Recognition of a Streptomyces peptidoglycan-binding protein by an antibody Fv

The target was a peptidoglycan-binding domain-containing protein from Streptomyces, and the sequence used may represent just one domain of it. The binder was an antibody Fv, made of a heavy and a light variable domain. All structures and binding effects described here came from computation, not from measurement.

Target sequence: MNTGLGPAGSVDDAPVLARGDRGNNVLDLQRRLRTAGIGTAPLDGVYGQPTEAAVQNYQALRGIRTDPSGVYGPDTRAVLEAET

Starting Fv: VH: DVQLQESGPSLVKPSQTLSLTCSVTGDSVTSGYLSWIRKFPGNRLEYMGYVNYDGDTVYNPSLKSRISITRDTSKNQYYLDLNSVTTEDTATYYCANESTGYWGQGTLVTVSA VL: DIVLTQSPATLSVTPGNSVSLSCRASQSVVLILHWYQQKSHESPRLLIKYALLRHSGIPSRFRGRGRGTRFRLSINSVETEDFGMYFCQQTYSDSSTFGGGTKLEIK

A model of the two together, with the target as the first chain:
């Protein structure tokens, strides 16, 4: 059991999604990106180049500088989920 | 692990160019957003600008005619040049990695005749 | 530019009591507002990112709230190590800005 929670972390860190991932987690991301105004996000459940570009665009739009560019990390997830 | 260290002159004369170096260890200067921030006497912080992972820069509009941020990936360093300084540029200058939230220790630069 | 206005400028508190610091943005920054602590002769220390998320290693007595234009940093049961300057920063716009700071001092 991970008891070393940081102030902004959680016990069950949500998975980082990146180029090459696929499945329902990616599809959920893609839907949220569209809701947040990234209309170019695909809806195919595949984290290919178009999804990577869409995450990169979202990060730029929201000034998210703390996750790698094009990677759906914990900070990008927290901001995206909070507004969708 | 990741460390940032400012270096450069502590005293610069008016009208000269202030040039500072940030040396980065434990990470690459190409992996995020690397910025310069200064703190004036009286504890006011001013964001000066960044260079990002692609080498693109964004500058504070109030400094845009005078500022340049560059990097040297082979030395893993990035630089601040601030032209035509006046005594109003006296401040503690910090380099910072915005991706990690960590800042260097800061270097005081005094602009004086 | 997005102007951040922090209030109060100075806040005096007896250790053990709780405080709330305010940061108001001149236009919406959604959630893209961060809080820093700076003690004398130290570099700024990131406390809260994206309005709500504690940075790694920050005690749970620090909590952020808000969205849009109005943000607060709460410190429950202030400890002697908490005294110093607190700044908010927005990174919503490409050229970031900082608030003017709140000095937290012992009463």
């Amino acid at each position: 059991m991970n008891t070393g929670l940081g102030p902004a972390g959680s016990v069950d860190d949500a998975p980082v999604l990146a180029r090459g991932d696929r499945g329902n987690n990616v599809l959920d991301l893609q839907r949220r990106l569209r809701t947040a105004g990234i209309g170019t996000a695909p809806l195919d459940g595949v984290y290919g180049q178009p999804t990577e570009a869409a995450v990169q665009n979202y990060q730029a739009l929201r000034g998210i500088r703390t996750d790698p560019s094009g990677v759906y990390g914990p900070d990008t997830r927290a901001v995206l989920e909070a507004e969708t | 692990d990741v460390q940032l260290q400012e270096s450069g002159p502590s005293l610069v004369k008016p009208s000269q160019t202030l040039s500072l170096t940030c040396s980065v260890t434990g990470d690459s200067v190409t992996s995020g957003y690397l910025s310069w921030i200064r703190k004036f006497p009286g504890n006011r912080l001013e964001y000066m600008g960044y260079v990002n992972y692609d080498g693109d820069t964004v500058y504070n509009p109030s400094l845009k005619s005078r500022i340049s941020i560059t990097r040297d990936t082979s030395k893993n360093q990035y630089y601040l040049d601030l032209n035509s300084v006046t005594t109003e540029d006296t401040a503690t200058y910090y380099c910072a990695n915005e991706s990690t939230g960590y800042w260097g220790q800061g270097t005081l630069v005094t602009v004086s005749a | 530019d997005i102007v951040l206005t922090q209030s109060p400028a100075t806040l005096s508190v007896t250790p053990g009591n709780s405080v709330s610091l305010s940061c108001r943005a001149s236009q919406s920054v959604v959630l893209i507002l961060h809080w820093y602590q700076q003690k004398s002769h130290e570099s700024p220390r990131l406390l809260i990112k994206y309005a709500l998320l504690r940075h790694s290693g920050i005690p749970s007595r620090f909590r952020g709230r808000g969205r849009g234009t109005r943000f607060r940093l709460s410190i429950n049961s202030v400890e002697t190590e908490d005294f110093g300057m607190y700044f908010c920063q927005q990174t919503y716009s490409d050229s970031s800005t900082f608030g003017g700071g709140t000095k937290l001092e012992i009463k």

Residues are numbered sequentially along each chain, rather than by an antibody convention. Binder residues are labelled heavy or light.

The site on the target comprised the helical residues L61, R62, D75, A78, V79, A82 and E83, together with the loop residues G63, I64, R65, T66 and S69. In the starting complex, heavy Y33 and Y50 lay against target R65, heavy Y47 hydrogen-bonded to it, and heavy E98 formed a salt bridge with it. Heavy Y53 reached target S69. The light chain covered the helical surface and the adjoining loop, with light K49 pairing with target D75. The starting Fv served as the first lead, and each design was made from the current lead and compared with it.

Design 1. With light V30→F applied, predicted binding to the target was enhanced. The valine, in CDR-L1, had only grazed target R62, whereas the phenylalanine lay against target V79 and E83. Its greater reach probably let it cover nonpolar helix surface that valine left open. This design became the current lead.

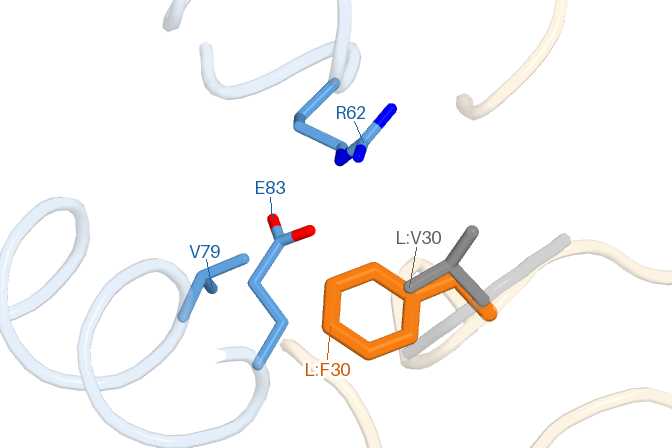
Light V30→F beside target R62, V79 and E83, with the old side chain in gray, the new one in orange and the target's residues in blue. Only one of the repeated predictions is pictured each time, with dashes for its possible hydrogen bonds; the discussion ignores those that don't recur across predictions.

Design 2. Predicted affinity after light L53→F stood below that of the current lead. The leucine, in CDR-L2, had rested on target D75 and A78. The phenylalanine kept A78 but exchanged D75 for target L5. The rigid ring may have fitted these surroundings less well, although the contacts alone gave no clear reason for the loss. The leucine was retained.

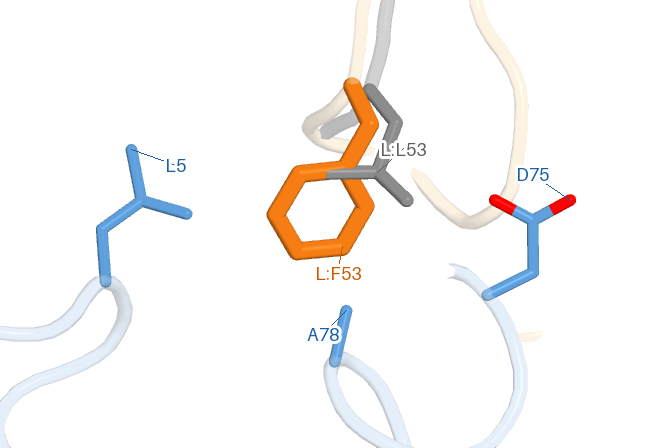
Light L53→F with target L5, D75 and A78.

Design 3. The modelled complex bearing heavy Y53→F was likely no different in strength from that of the current lead. The tyrosine, in CDR-H2, had both touched target S69 and hydrogen-bonded to it. Phenylalanine preserved the contact but lacked the hydroxyl for the bond. That bond thus appeared to be worth little, as is common where water can serve as an alternative partner. The lead was unchanged.

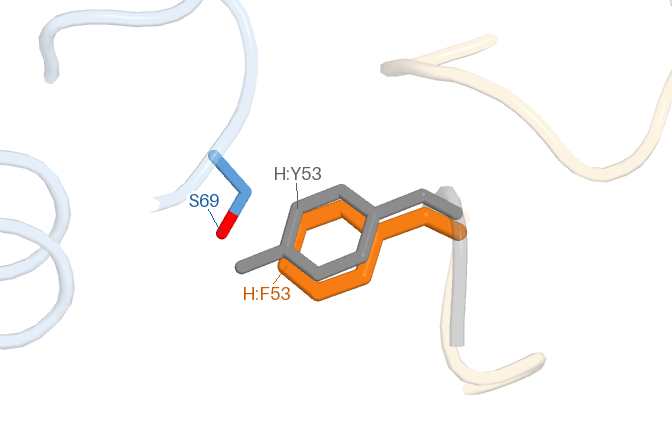
Heavy Y53→F next to target S69.

Design 4. Judged against the current lead, the variant combining heavy E98→D with light I32→N, L53→H and S93→Q had a far looser predicted hold on the target. Heavy E98, in CDR-H3, lost its salt bridge and packing with target R65, and the shorter aspartate merely brushed target T66. Light N32 traded packing against target R62 and V79 for a hydrogen bond to the R62 backbone. Light H53 kept target A78, left D75 and bonded to D12, while light Q93, like the serine, hardly met R65.

The Fv also shifted on the target. Light L31 gained contact with V79, but heavy Y47 and Y50 lost R65, and heavy Y53 no longer rested on S69. Disruption around the arginine was a plausible cause of the decline, though no single mutation could be blamed. None was carried forward.

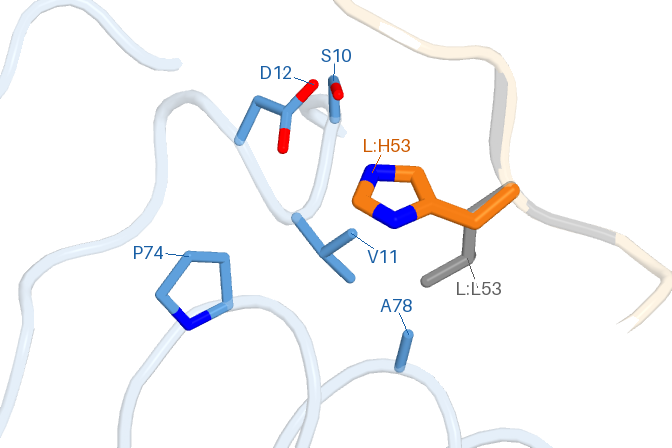
Light L53→H with target S10, V11, D12, P74 and A78, the old binder being laid onto the new pose.

Design 5. With light I32→S applied, computed binding was enhanced. The isoleucine, in CDR-L1, had lain against target R62 and V79, and the serine instead formed a hydrogen bond to the R62 backbone. The loop's contacts were redistributed: light L31 moved into contact with V79, while light F30 gave up V79 and E83. A small polar side chain probably let the loop settle against the target's main chain, with a neighbour taking over the nonpolar contact. This design became the current lead.

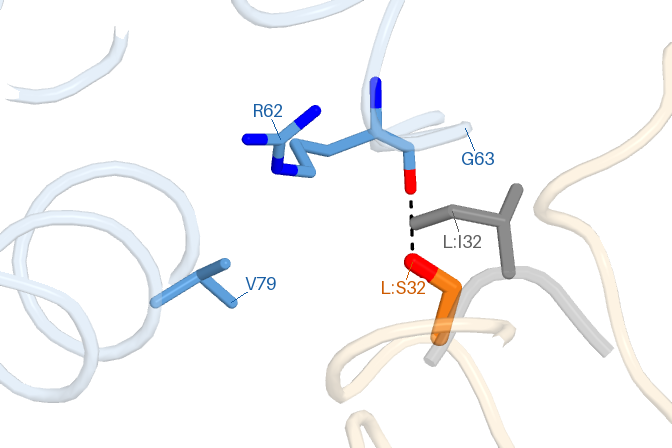
Light I32→S with target R62, G63 and V79.

Design 6. Predicted affinity after heavy Y33→D stood far below that of the current lead. The tyrosine, in CDR-H1, had lain against target R65, and the aspartate formed a salt bridge with it instead. Light Y92 gained contact with target R62, but heavy Y47 lost its bond to R65 and heavy Y53 lost S69. An aromatic ring can shelter an arginine and attract its charge through a cation–π interaction, and an ion pair was apparently a poor substitute. The mutation was dropped.

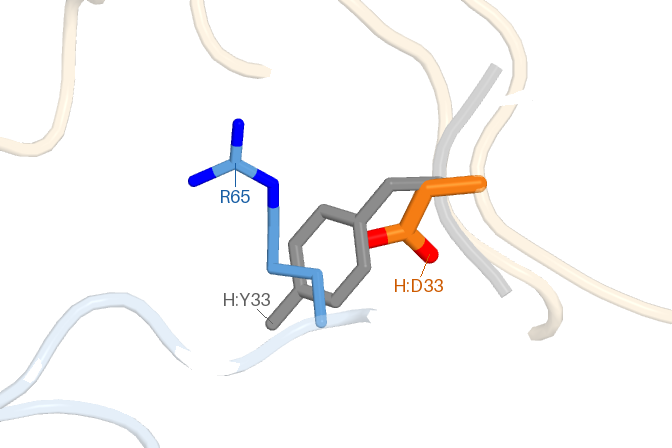
Heavy Y33→D beside target R65.

Design 7. The modelled complex bearing heavy Y33→Q was likely far looser than that of the current lead. Glutamine still lay against target R65, yet the arginine lost its hydrogen bond to heavy Y47 and both its packing and salt bridge with heavy E98. New contacts of heavy Y53 with target P68, and of light F30 with target V79 and E83, did not compensate. The ring at position 33 therefore seemed to help position R65 for its other partners. The tyrosine stayed.

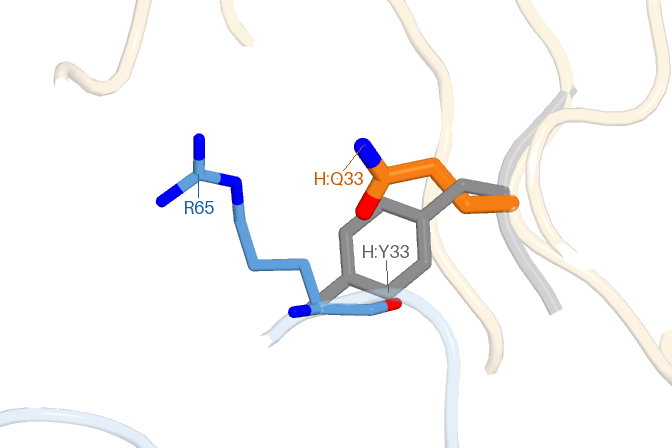
Heavy Y33→Q at target R65, with the old binder laid onto the new pose.

Design 8. Judged against the current lead, the heavy Y50→E variant had a far weaker predicted hold. This CDR-H2 tyrosine had also flanked target R65. The glutamate made a salt bridge to the arginine, but the existing interactions of heavy E98 and Y47 with it disappeared, and light R67 picked up contact with target E83. In effect, one ion pair replaced another at the cost of an aromatic wall, which probably explained the loss. The lead was kept.

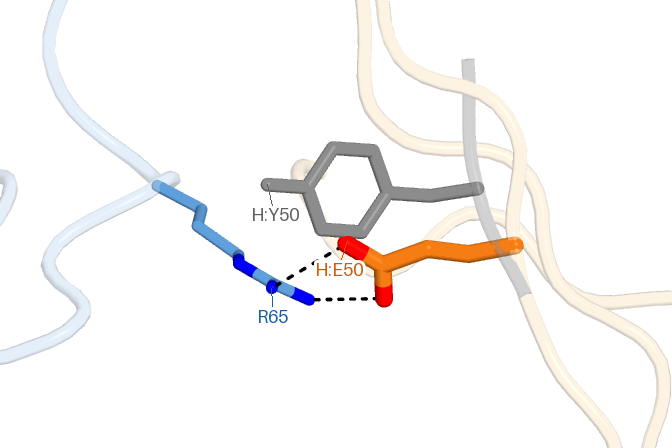
Heavy Y50→E beside target R65.

Design 9. With heavy V58→G applied, predicted binding was reduced. Neither residue at this CDR-H2 position made a lasting contact with the target, but light T91 ceased to rest against target R65. The effect was presumably indirect, since glycine removes side-chain support and loosens the backbone, which may have disturbed the arginine's surroundings. The valine was retained.

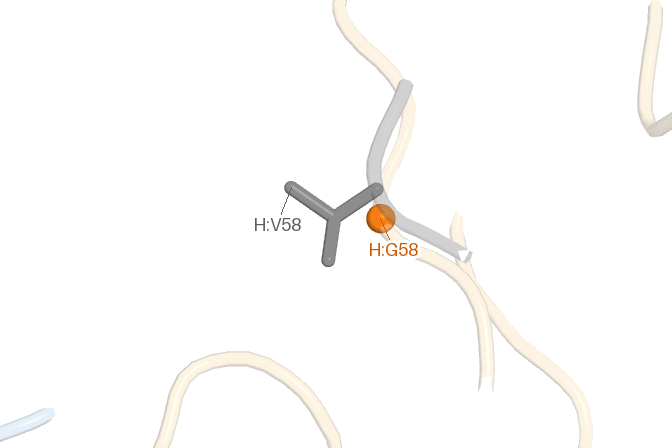
Heavy V58→G, with no target residue near enough to be drawn.

Design 10. Predicted affinity after heavy Y33→K stood far below that of the current lead. The variant could not be placed reliably on the target, so no new contacts could be assigned. Lysine removed the ring that had lain against target R65 and may also have repelled the arginine. Acidic, neutral and basic replacements had now all fared badly, pointing to loss of the tyrosine as the shared cause. The mutation was discarded.

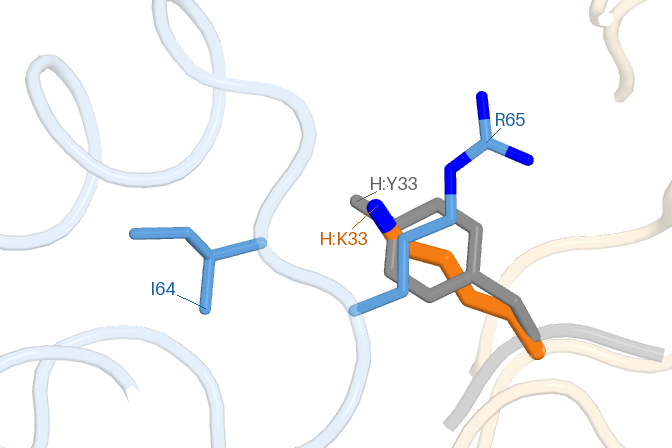
Heavy Y33→K with target I64 and R65, the variant being laid onto the earlier design's pose.

Design 11. The modelled complex bearing heavy Y53→I was likely looser than that of the current lead. Isoleucine kept neither the hydrogen bond nor the packing with target S69, and found no other stable partner. Its β-branched shape may have suited the loop poorly, though the contacts did not establish this. The lead remained as it was.

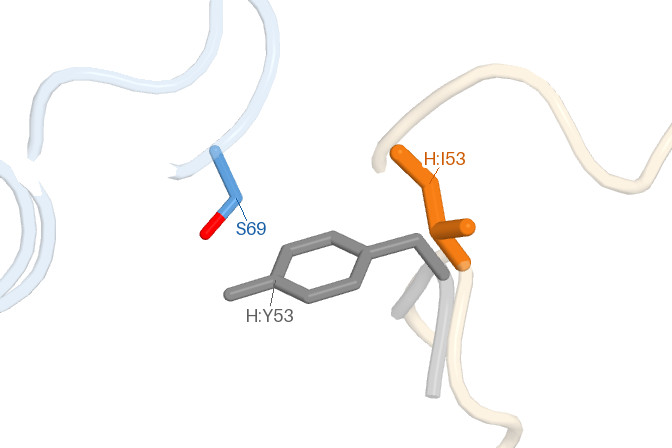
Heavy Y53→I near target S69.

Design 12. Judged against the current lead, the light Y50→R variant had a far looser predicted hold. The tyrosine, in CDR-L2, had lain against target I64, T66, D75 and V79 and hydrogen-bonded to the R65 backbone, linking loop and helix. With arginine, the position of the Fv on the target became uncertain. A flexible, charged side chain probably could not replace the ring on this partly hydrophobic patch, even with D75 nearby. The tyrosine was kept.

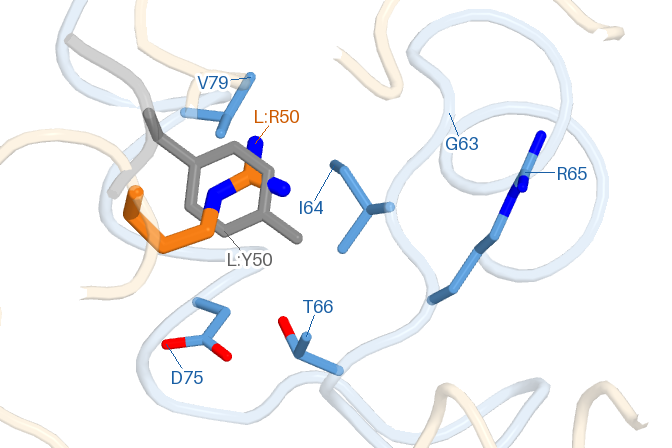
Light Y50→R among target G63, I64, R65, T66, D75 and V79.

Design 13. With heavy Y53→S applied, predicted binding was roughly maintained. Serine, like isoleucine, lost the interactions with target S69 and made no consistent new ones. The S69 contact thus seemed dispensable, and its loss could not by itself explain the poorer result with isoleucine. The lead was unchanged.

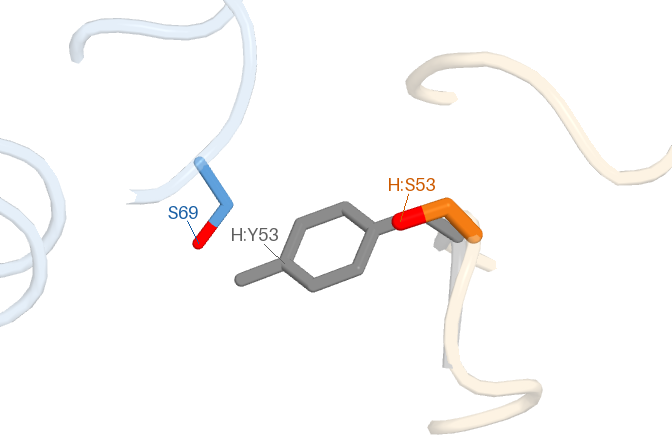
Heavy Y53→S near target S69.

Design 14. Predicted affinity after heavy D54→N together with light L53→F, Y92→L and S93→A stood above that of the current lead. In CDR-L3, light L92 settled against target R62, where the tyrosine had only skimmed L61 and R62. Light A93 preserved the serine's hydrogen bond to target R65, which ran through the binder's backbone and needed no hydroxyl. Light F53 kept target A78 but lost D75. Heavy position 54 stayed clear of the target, and light T91 lost its packing with R65.

A closer fit to R62 or the removal of a negative charge may have helped, but neither was tested alone. Light L53→F had been unfavourable by itself in an earlier lead, so it may have been either offset by the other changes or better accommodated here. All four mutations entered the new lead.

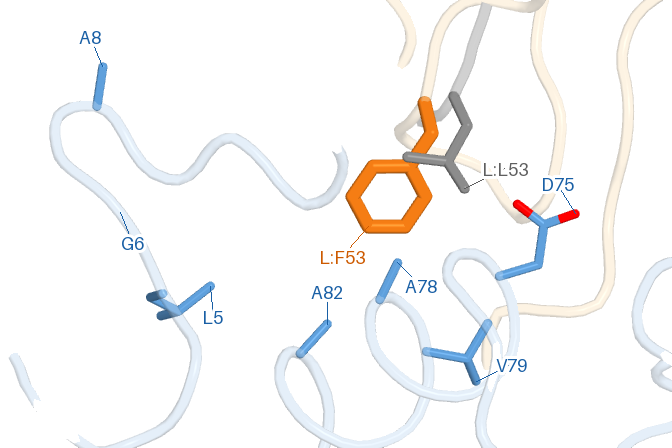
Light L53→F with target L5, G6, A8, D75, A78, V79 and A82.

Design 15. The modelled complex bearing light L92→I was likely about as tight as that of the current lead. Both isomers lay against target R62, suggesting that this contact accepted a medium-sized aliphatic side chain with either branching pattern. The leucine stayed.

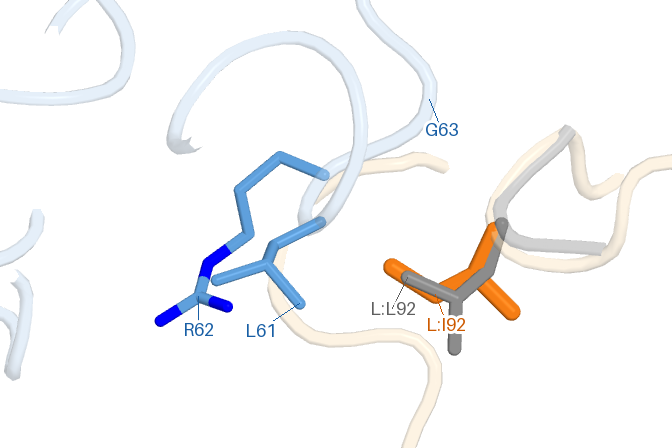
Light L92→I with target L61, R62 and G63.

Design 16. Judged against the current lead, the variant combining heavy Y50→R and S99→N with light L31→P and F53→H had a far looser predicted hold. Heavy R50 still touched target R65 but brought a like charge close to it. Heavy N99, in CDR-H3, lost the serine's hydrogen bond to the R65 backbone and only brushed R65 and T66. Light P31 and H53 maintained the contacts with target V79 and A78, respectively.

The Fv shifted, and heavy Y47 lost its bond to R65, light F30 its contact with target R62, and light R67 its bond to the target A82 backbone. Loss of the heavy Y50 ring, compounded by repulsion, was a plausible cause in view of design 8, but the mutations were not separated. None was adopted.

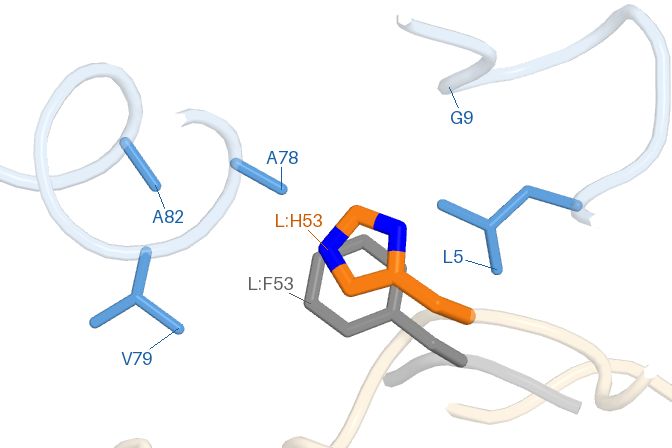
Light F53→H with target L5, G9, A78, V79 and A82.

The best design overall was design 14, which carried heavy D54→N and light V30→F, I32→S, L53→F, Y92→L and S93→A. It was predicted to bind far better than the starting Fv, and its interface was modelled with confidence.

Final Fv: VH: DVQLQESGPSLVKPSQTLSLTCSVTGDSVTSGYLSWIRKFPGNRLEYMGYVNYNGDTVYNPSLKSRISITRDTSKNQYYLDLNSVTTEDTATYYCANESTGYWGQGTLVTVSA VL: DIVLTQSPATLSVTPGNSVSLSCRASQSVFLSLHWYQQKSHESPRLLIKYALFRHSGIPSRFRGRGRGTRFRLSINSVETEDFGMYFCQQTLADSSTFGGGTKLEIK

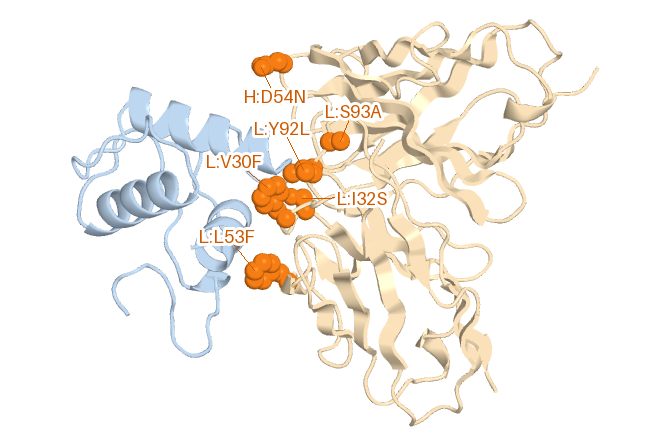
The whole final complex, with the target in pale blue, the binder in pale orange and the side chains that differ from the start as orange spheres.

The predictions favoured, above all, an intact pocket for target R65. Its walls were the tyrosines at heavy 33 and 50, with heavy Y47 supplying a hydrogen bond and heavy E98 the countercharge. Heavy S99 and the backbone of light residues 93 and 94 added further hydrogen bonds. Light Y50 provided a broad aromatic face between the target's loop and helix, and the lead retained light K49 against target D75 throughout.

Around target R62 and V79, the predictions favoured phenylalanine over valine at light 30 and a small hydrogen-bonding serine at light 32. In the final complex, light F30 lay against R62 and light L31 covered V79. Leucine and isoleucine served about equally at light 92, whereas the preference at light 53 remained unresolved. Heavy 53 tolerated tyrosine, phenylalanine or serine.

The changes to avoid, by these predictions, were charged or polar replacements for heavy Y33, heavy Y50 and light Y50, even when they offered a new salt bridge, along with isoleucine at heavy 53 and glycine at heavy 58.